An aspartate sits among the leucines and methionine of a helix on proteasome assembly chaperone 3 from Mucorales, placing a negative charge in an otherwise oily patch. This patch, a second helix and the adjoining loops form the site for an antibody Fv.

The target sequence: MASTDEQVQFPLTNKQAACDIDGVHTEVLVTGFADKIFIVVTQFGRIGSLIRTTVDIAPHLATNPSSVPTTSQFLFGESSGPQSDLYMLYASSIAQAVAAMNPHEKRPILLGIALKPLDEMAEQRKVFNKVIDKVMACPVW

The starting Fv: VH: QITLKESGPTLVKPTQTLTLTCTFSGFSVDDALFAVSWIRQPPGKALEWLALIASNGLTANNPSLKSRLTVTKDTSKNQVVLTMTNMDPVDTATYYCARRVIGQIKEYWGQGTLVTVSS VL: DIQMTQSPSSLSTSVGDRVTITCRASQGISKYLAWYQQKPGKAPKLLIYEASKLQSGVASRFSGSGSGTDFTFTISSLQPEDVATYFCQQRNNFSMTFGQGTKLEIK

Here is the predicted structure of the unmutated complex.
């Protein structure tokens, strides 16, 4: 069976999606490695900032895996100011959503993210929710 | 209209634990992209940031106070709670909560509550 | 850790005068600096964000400039209602740091 080969295949599972969010072309790439999950979310065709996120408590041992504490670290790219604070929130929220979907997922998440800055909270919230939904539609966990 | 109100004791004895509550109207503590900060100001001194909690539970704490601080949110009461252990007279200050939109720099401040730490 | 050094610590001047307050960061913070006004017994009020952008509803006599480590706050013509303490704040990261403040008085 073709799906059986993919279940045992090492090292990569790769999924991707593209969409328009309020007229802005948005690309999502999710790649599962043996030791990490690599996620790219971009509206500019490049990685932008790279953030490594780990969960602080094994999610299957947490009272609520969807609220598990996380630790994030910028590895390179822009790491300061309001847009970078927003990217930190993306990284933390994605890690929590992954933990909720699979409480036994232990791999750190590397997020490459580059989004158009928005001045309006309602637009920014809409983009946030749509991006999270798109990432979670590409599970490798 | 967004409002924030701090509440809690006005007098605390040394070594006791302080618990302060920030109550909101006009938004939910679970709204995406919102965060709440606690800031204090000792009489006649500078403002000092204490902690932040985001709608998803992400926290950030002042490193010099991290072992003494806990910040949590209570969705059912639409509140954020600050707990600070082992209070000392030097912790006497006006304590503020402030709402922030993450990704933007605008903040909305409460009126503040004075907490006095003395025997 | 980013330290914010503000000067002067106090300033006494006349209505109509130009007021200048400076703030220096211990390391580069790009444009991520804010200026606050605080009147006695009140919460701080944001006046300027991103070094030079005026908050909605703030009088045009207030302005800011600078980037990197050196920042300036200006009141072009001091009004009686501007008596307050003014603070700079770095917003480079979540560890927000405030300057010591400048107490502004009228002679």
């Amino acid at each position: 069976m073709a799906s059986t080969d993919e279940q045992v295949q090492f090292p990569l599972t790769n999924k991707q999606a593209a969409c328009d969010i309020d007229g802005v072309h948005t690309e999502v790439l999710v790649t599962g490695f043996a030791d990490k999950i690599f996620i790219v979310v971009t509206q500019f065709g490049r990685i932008g900032s790279l953030i490594r996120t780990t969960v602080d408590i094994a999610p299957h041992l947490a009272t609520n895996p969807s609220s598990v504490p996380t630790t994030s670290q910028f590895l390179f790219g822009e790491s300061s100011g309001p847009q970078s604070d927003l990217y930190m929130l993306y990284a933390s929220s994605i890690a929590q959503a992954v933990a909720a979907m699979n409480p036994h997922e232990k791999r750190p998440i590397l997020l490459g993210i580059a989004l158009k800055p928005l001045d309006e909270m309602a637009e920014q919230r809409k983009v946030f929710n749509k991006v999270i939904d798109k990432v979670m539609a590409c599970p490798v966990w | 209209q967004i409002t924030l109100k701090e509440s809690g004791p006005t007098l605390v004895k040394p070594t006791q634990t302080l618990t302060l509550t920030c109550t909101f109207s006009g938004f939910s503590v679970d709204d995406a992209l919102f965060a709440v900060s606690w800031i204090r100001q000792p009489p006649g001194k500078a403002l000092e940031w204490l902690a932040l909690i985001a709608s998803n539970g992400l926290t950030a704490n002042n490193p010099s106070l991290k072992s003494r601080l806990t910040v949590t949110k209570d969705t059912s009461k639409n509140q954020v709670v600050l707990t600070m252990t082992n209070m000392d007279p030097v912790d006497t200050a006006t304590y503020y909560c402030a709402r922030r939109v993450i990704g933007q720099i605008k903040e909305y401040w409460g009126q503040g509550t004075l907490v006095t730490v003395s025997s | 850790d980013i330290q914010m050094t503000q000067s002067p610590s106090s300033l006494s001047t006349s209505v109509g005068d130009r007021v200048t307050i400076t703030c220096r960061a211990s390391q580069g913070i790009s444009k991520y600096l804010a200026w606050y006004q605080q009147k006695p017994g009140k919460a701080p009020k944001l006046l300027i964000y991103e070094a030079s952008k005026l908050q909605s509803g703030v009088a045009s006599r207030f302005s800011g400039s600078g980037s990197g480590t050196d920042f300036t706050f200006t009141i072009s013509s001091l009004q009686p209602e501007d008596v307050a303490t003014y603070f700079c704040q770095q917003r480079n990261n979540f560890s927000m740091t405030f300057g010591q403040g400048t107490k502004l008085e009228i002679k």

HC and LC mark residues of the antibody's heavy and light chains, and unmarked residues belong to the target. Numbering is sequential along each chain and follows no antibody scheme. All structures and outcomes here are computed rather than measured, with binding predicted from a model's score for the interface.

In the starting model, HC R100 forms a salt bridge with the aspartate, D85, while LC F94 lies against D85 and M88. Each mutant is built on, and compared with, the best design so far, called the template.

HC I102W is predicted to be severely damaging. In the template, this CDR-H3 isoleucine rests on D85, L86 and L89, a good chemical match for the leucines. With tryptophan, the model cannot place the antibody reliably. The likely reason is that a broad, rigid indole does not fit where a compact aliphatic group does.

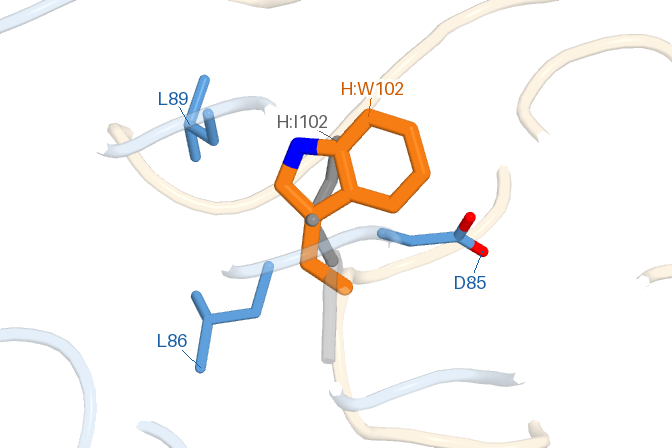
HC I102W is shown with the old side chain in gray, the new one in orange, and target residues D85, L86 and L89 in blue. Only one of the repeated predictions is pictured each time, with dashes for its possible hydrogen bonds; the discussion ignores those that don't recur across predictions.

With HC L58H, predicted affinity is lower. The CDR-H2 leucine only grazes T70, M88 and S92, and the mutant yields no dependable structure of the complex. A polar ring may be a poorer neighbour for the methionine, although such faint contacts explain little.

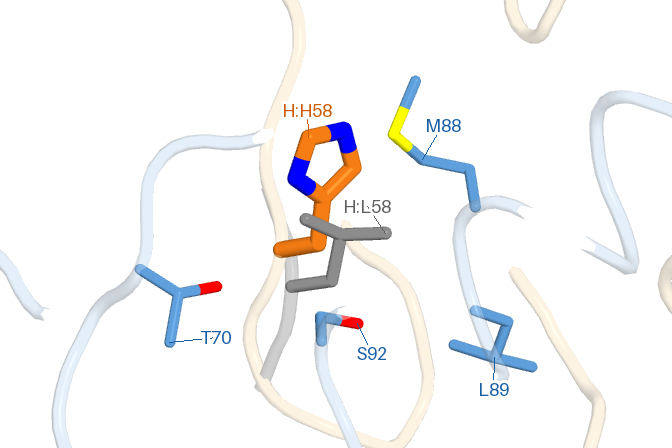
HC L58H is shown beside target residues T70, M88, L89 and S92.

When HC L58Y is paired with HC G103A, the modelled interface deteriorates sharply. Both changes enlarge residues that scarcely meet the target: the leucine near M88, and the CDR-H3 glycine near P82, L86 and Q124. The mutant's binding geometry is uncertain. Crowding or a loss of glycine's backbone freedom could be responsible, but neither change can be blamed alone.

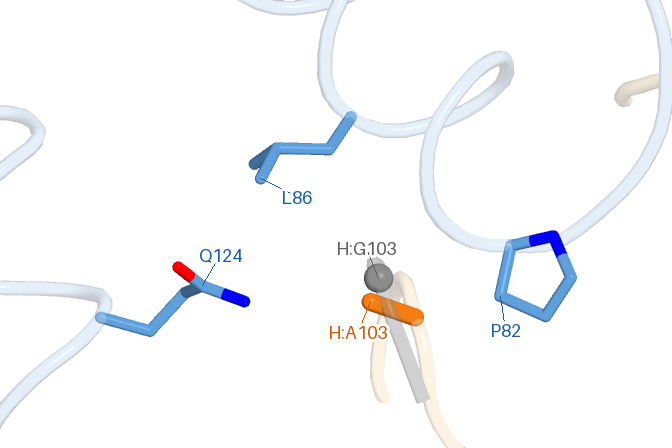
HC G103A appears with target residues P82, L86 and Q124.

The LC Y32H mutant is inferior by the score. The CDR-L1 tyrosine covers S80, G81 and P82, where a target loop runs into a helix, and aromatic rings generally sit well on proline and exposed backbone. Histidine's smaller, more polar ring probably covers this surface less well, though its own contacts cannot be assigned.

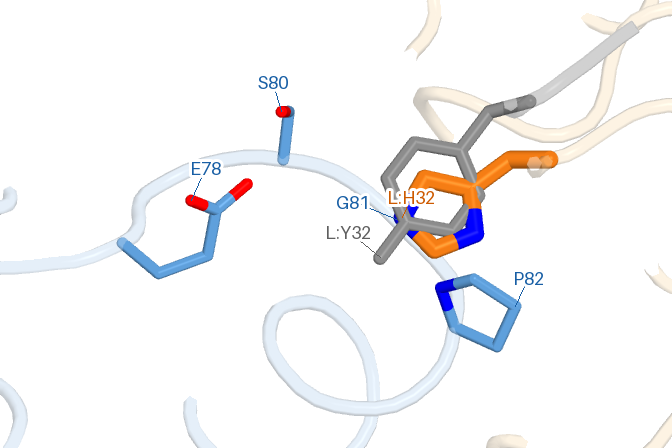
LC Y32H is drawn with target residues E78, S80, G81 and P82.

HC N56F gives a much lower predicted affinity. This CDR-H2 asparagine touches L89, hydrogen-bonds to S92 and S93, and makes a backbone hydrogen bond to Q96. The mutant has no settled position on the target. Phenylalanine cannot replace the bonds to the serines, and its bulk presumably disturbs the fit along this polar stretch of helix.

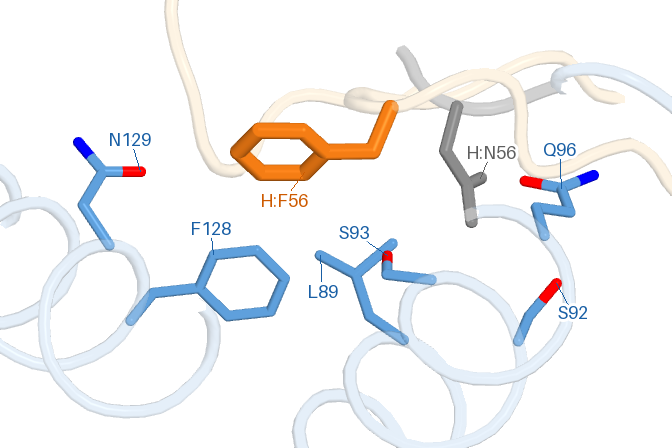
HC N56F is seen among target residues L89, S92, S93, Q96, F128 and N129.

HC G103T, made alone, is far inferior by the score. The glycine's light contact with P82, L86 and Q124 gives way to a complex the model cannot resolve. A residue that touches little can evidently still matter, perhaps because glycine allows a close approach or a loop shape that other residues disfavor.

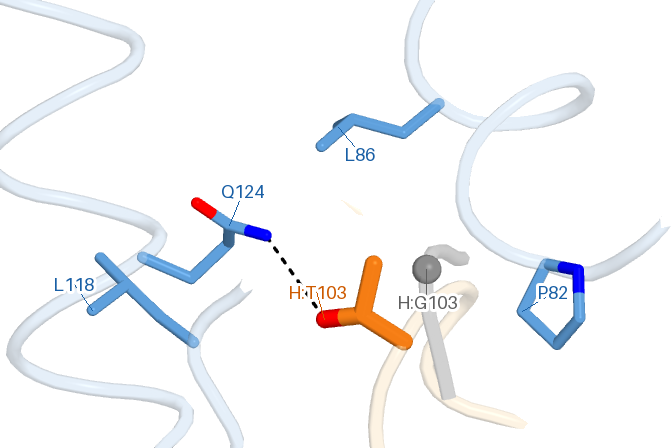
HC G103T is shown near target residues P82, L86, L118 and Q124.

HC Q104R is predicted to be highly damaging. The template's glutamine hydrogen-bonds to the backbone of D119, whereas no trustworthy arrangement emerges for arginine. A positive charge might seem suited to the acidic D119 and E120, but a bond to the main chain depends on reach and angle, which the longer side chain may fail to reproduce.

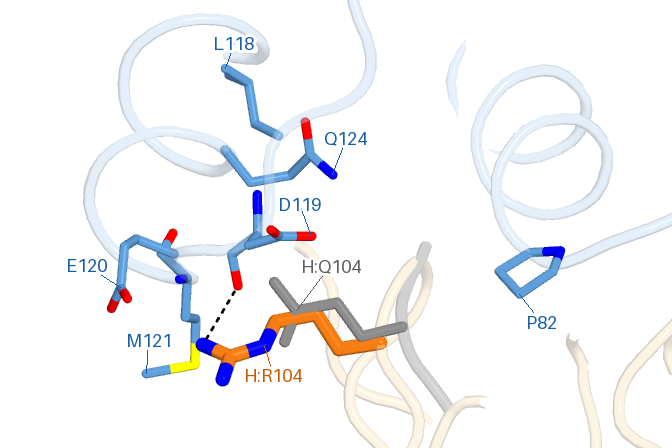
HC Q104R appears with target residues P82, L118, D119, E120, M121 and Q124.

With HC L33Q, the modelled interface deteriorates greatly. The CDR-H1 leucine nestles against Q124, R125 and F128 on the second helix, and the mutant cannot be positioned with confidence. Since glutamine is similar in size, polarity is the likelier problem: an amide would have to shed water to occupy a place beside the phenyl ring.

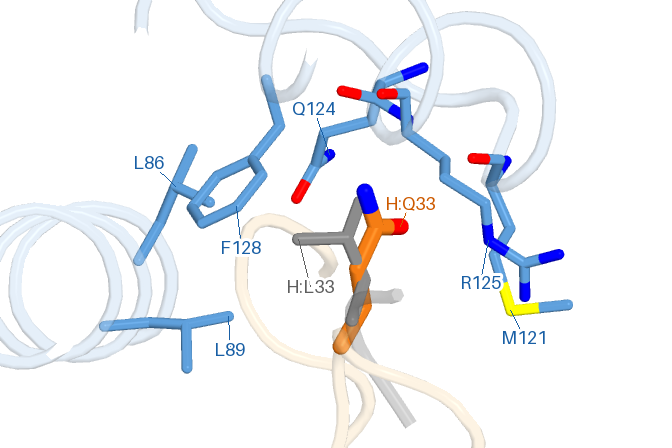
HC L33Q is drawn among target residues L86, L89, M121, Q124, R125 and F128.

Combining HC D31I with HC G103Y leaves predicted affinity far lower. The aspartate just reaches R125, so its replacement removes a complementary charge, while tyrosine adds a large ring where glycine skims the target. Either could contribute, and the predicted complex is too uncertain to separate them.

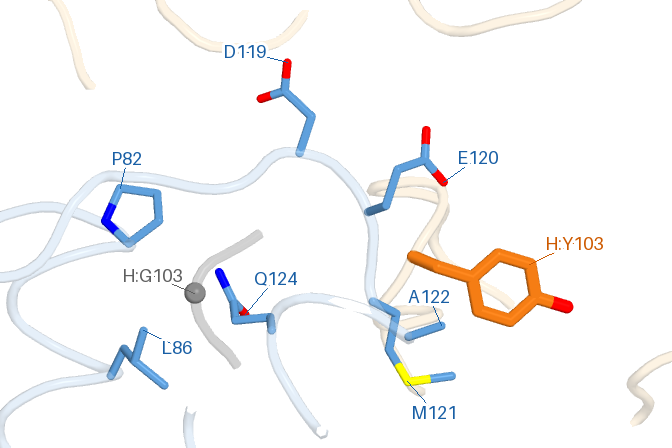
HC G103Y, with the mutant laid onto the template's pose, is shown with target residues P82, L86, D119, E120, M121, A122 and Q124.

LC R91F is predicted to be advantageous, and this mutant becomes the template. The CDR-L3 arginine brushes G81, and phenylalanine brushes both G81 and P82. A neutral ring may suit this glycine and proline surface better than a charged group, but the direct contacts are too light to settle the matter. Elsewhere, HC A32 shifts from R125 to F128, HC N56 loses contact with L89, and LC Y32 leaves S80. LC E50 also comes near the like-charged D119.

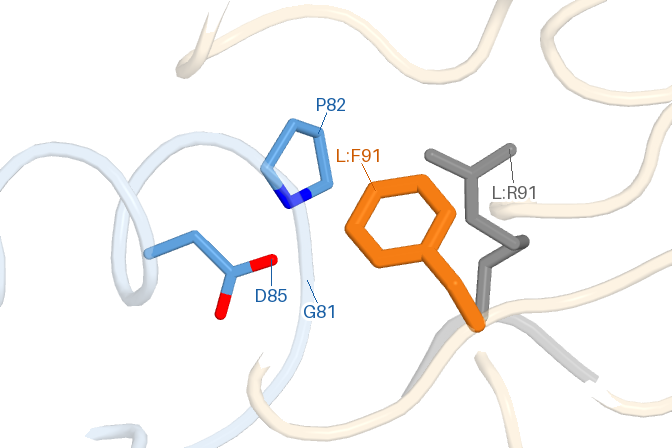
LC R91F is seen beside target residues G81, P82 and D85.

On this template, HC L33W together with HC G103W is far inferior by the score. One indole replaces the leucine fitted against Q124, R125 and F128, and the other replaces the glycine that also borders Q124. No reliable complex results. Overfilling is a reasonable inference, with each change's share unknown.

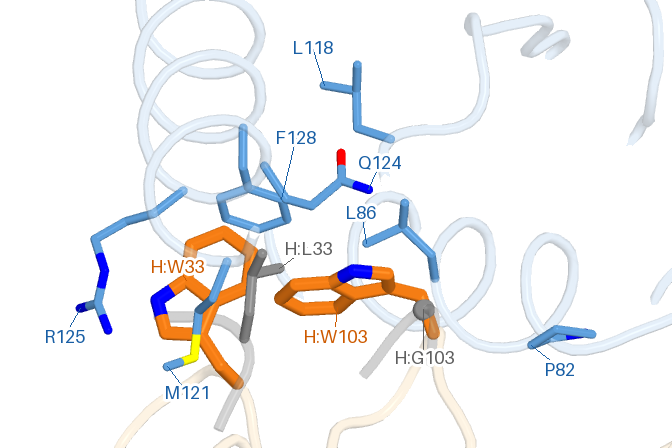
HC L33W and HC G103W appear with target residues P82, L86, L118, M121, Q124, R125 and F128.

With HC F34V and LC S30K together, the modelled interface improves, and both changes are carried forward. The phenylalanine lies on M121 and R125, whereas valine makes no persistent contact. Conversely, the serine has no stable partner, whereas lysine forms a salt bridge with E78. HC L33 also gains L89, and HC Q104 moves its hydrogen bond from the backbone of D119 to that of L118. The new charge pair is a plausible source of the gain, but the smaller valine might also let CDR-H1 settle, and neither change is tested alone.

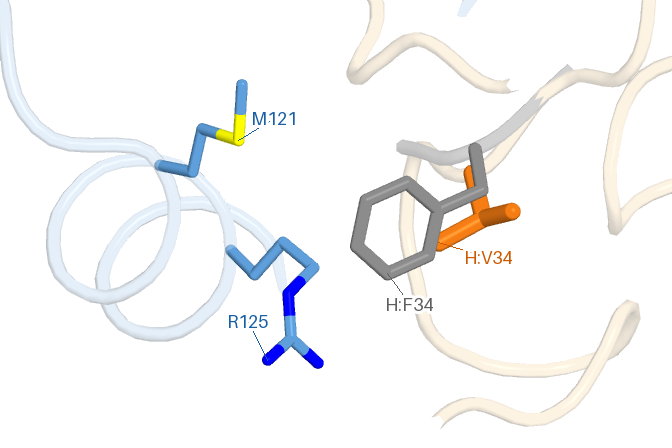
HC F34V is shown with target residues M121 and R125.

HC L33I gives higher predicted affinity and joins the template. Isoleucine keeps the leucine's contacts with L89, Q124, R125 and F128 but gives up L86. HC Q104 regains its bond to the D119 backbone and ceases to lean on M121. Set beside the glutamine and tryptophan mutants, this suggests a preference for a medium-sized aliphatic group, although the contacts do not show why isoleucine's branching is favored.

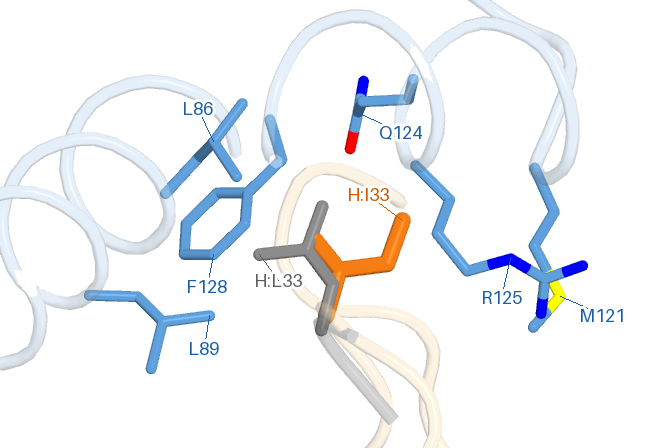
HC L33I is drawn among target residues L86, L89, M121, Q124, R125 and F128.

HC G103Y, now as a single change, is inferior by the score, and the template keeps its glycine. Where glycine only skims the surface, tyrosine presses on L86, L118, D119, M121 and Q124 and hydrogen-bonds to the backbone of D119, E120 and M121. LC E50 is no longer close to D119, while HC A32 loses contact with R125. More extensive contact thus need not raise predicted affinity. Loop strain or crowding may outweigh it, which would fit every mutant that replaces this glycine.

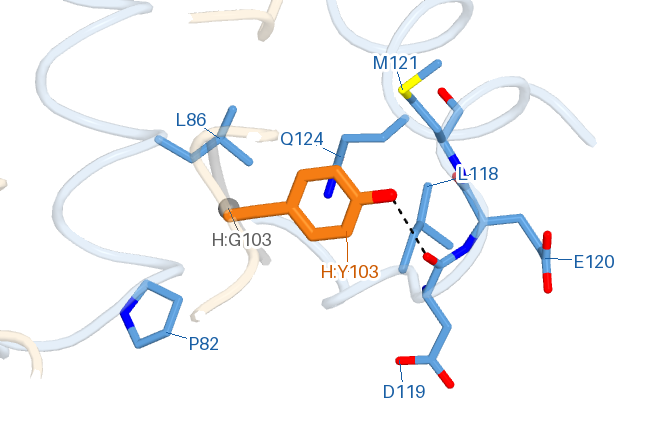
HC G103Y is seen with target residues P82, L86, L118, D119, E120, M121 and Q124.

The best design overall carries HC L33I, HC F34V, LC S30K and LC R91F. It is far superior to the start by the score, and its interface is predicted with confidence.

Its sequence: VH: QITLKESGPTLVKPTQTLTLTCTFSGFSVDDAIVAVSWIRQPPGKALEWLALIASNGLTANNPSLKSRLTVTKDTSKNQVVLTMTNMDPVDTATYYCARRVIGQIKEYWGQGTLVTVSS VL: DIQMTQSPSSLSTSVGDRVTITCRASQGIKKYLAWYQQKPGKAPKLLIYEASKLQSGVASRFSGSGSGTDFTFTISSLQPEDVATYFCQQFNNFSMTFGQGTKLEIK

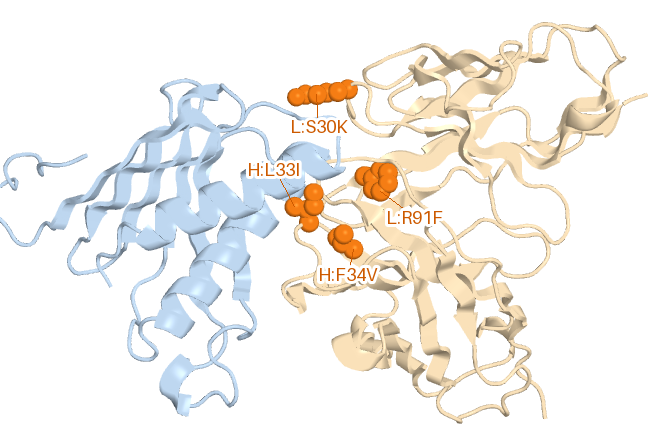
The whole final complex shows the target in pale blue, the binder in pale orange, and the side chains that differ from the start as orange spheres.

Against this target, the predictions favor compact aliphatic side chains on the helices, with HC I102 on L86 and L89 and HC I33 reaching L89 and F128. Further nonpolar cover comes from HC V101 on M121, LC F94 on M88, and HC I105 and LC Y32 on P82, with phenylalanine preferred to arginine at LC 91. Opposite charges pair HC R100 with D85, HC D31 with R125, and LC K30 with E78, the lysine having been assessed only alongside HC V34. Neutral amides suit the polar sites, HC N56 at S92, S93 and Q96, and HC Q104 at the D119 backbone.

The predictions disfavor tryptophan at HC 102, phenylalanine at HC 56, glutamine at HC 33, arginine at HC 104, and histidine at HC 58 or LC 32. At HC 103 they favor keeping glycine, even when a larger residue would touch more of the target.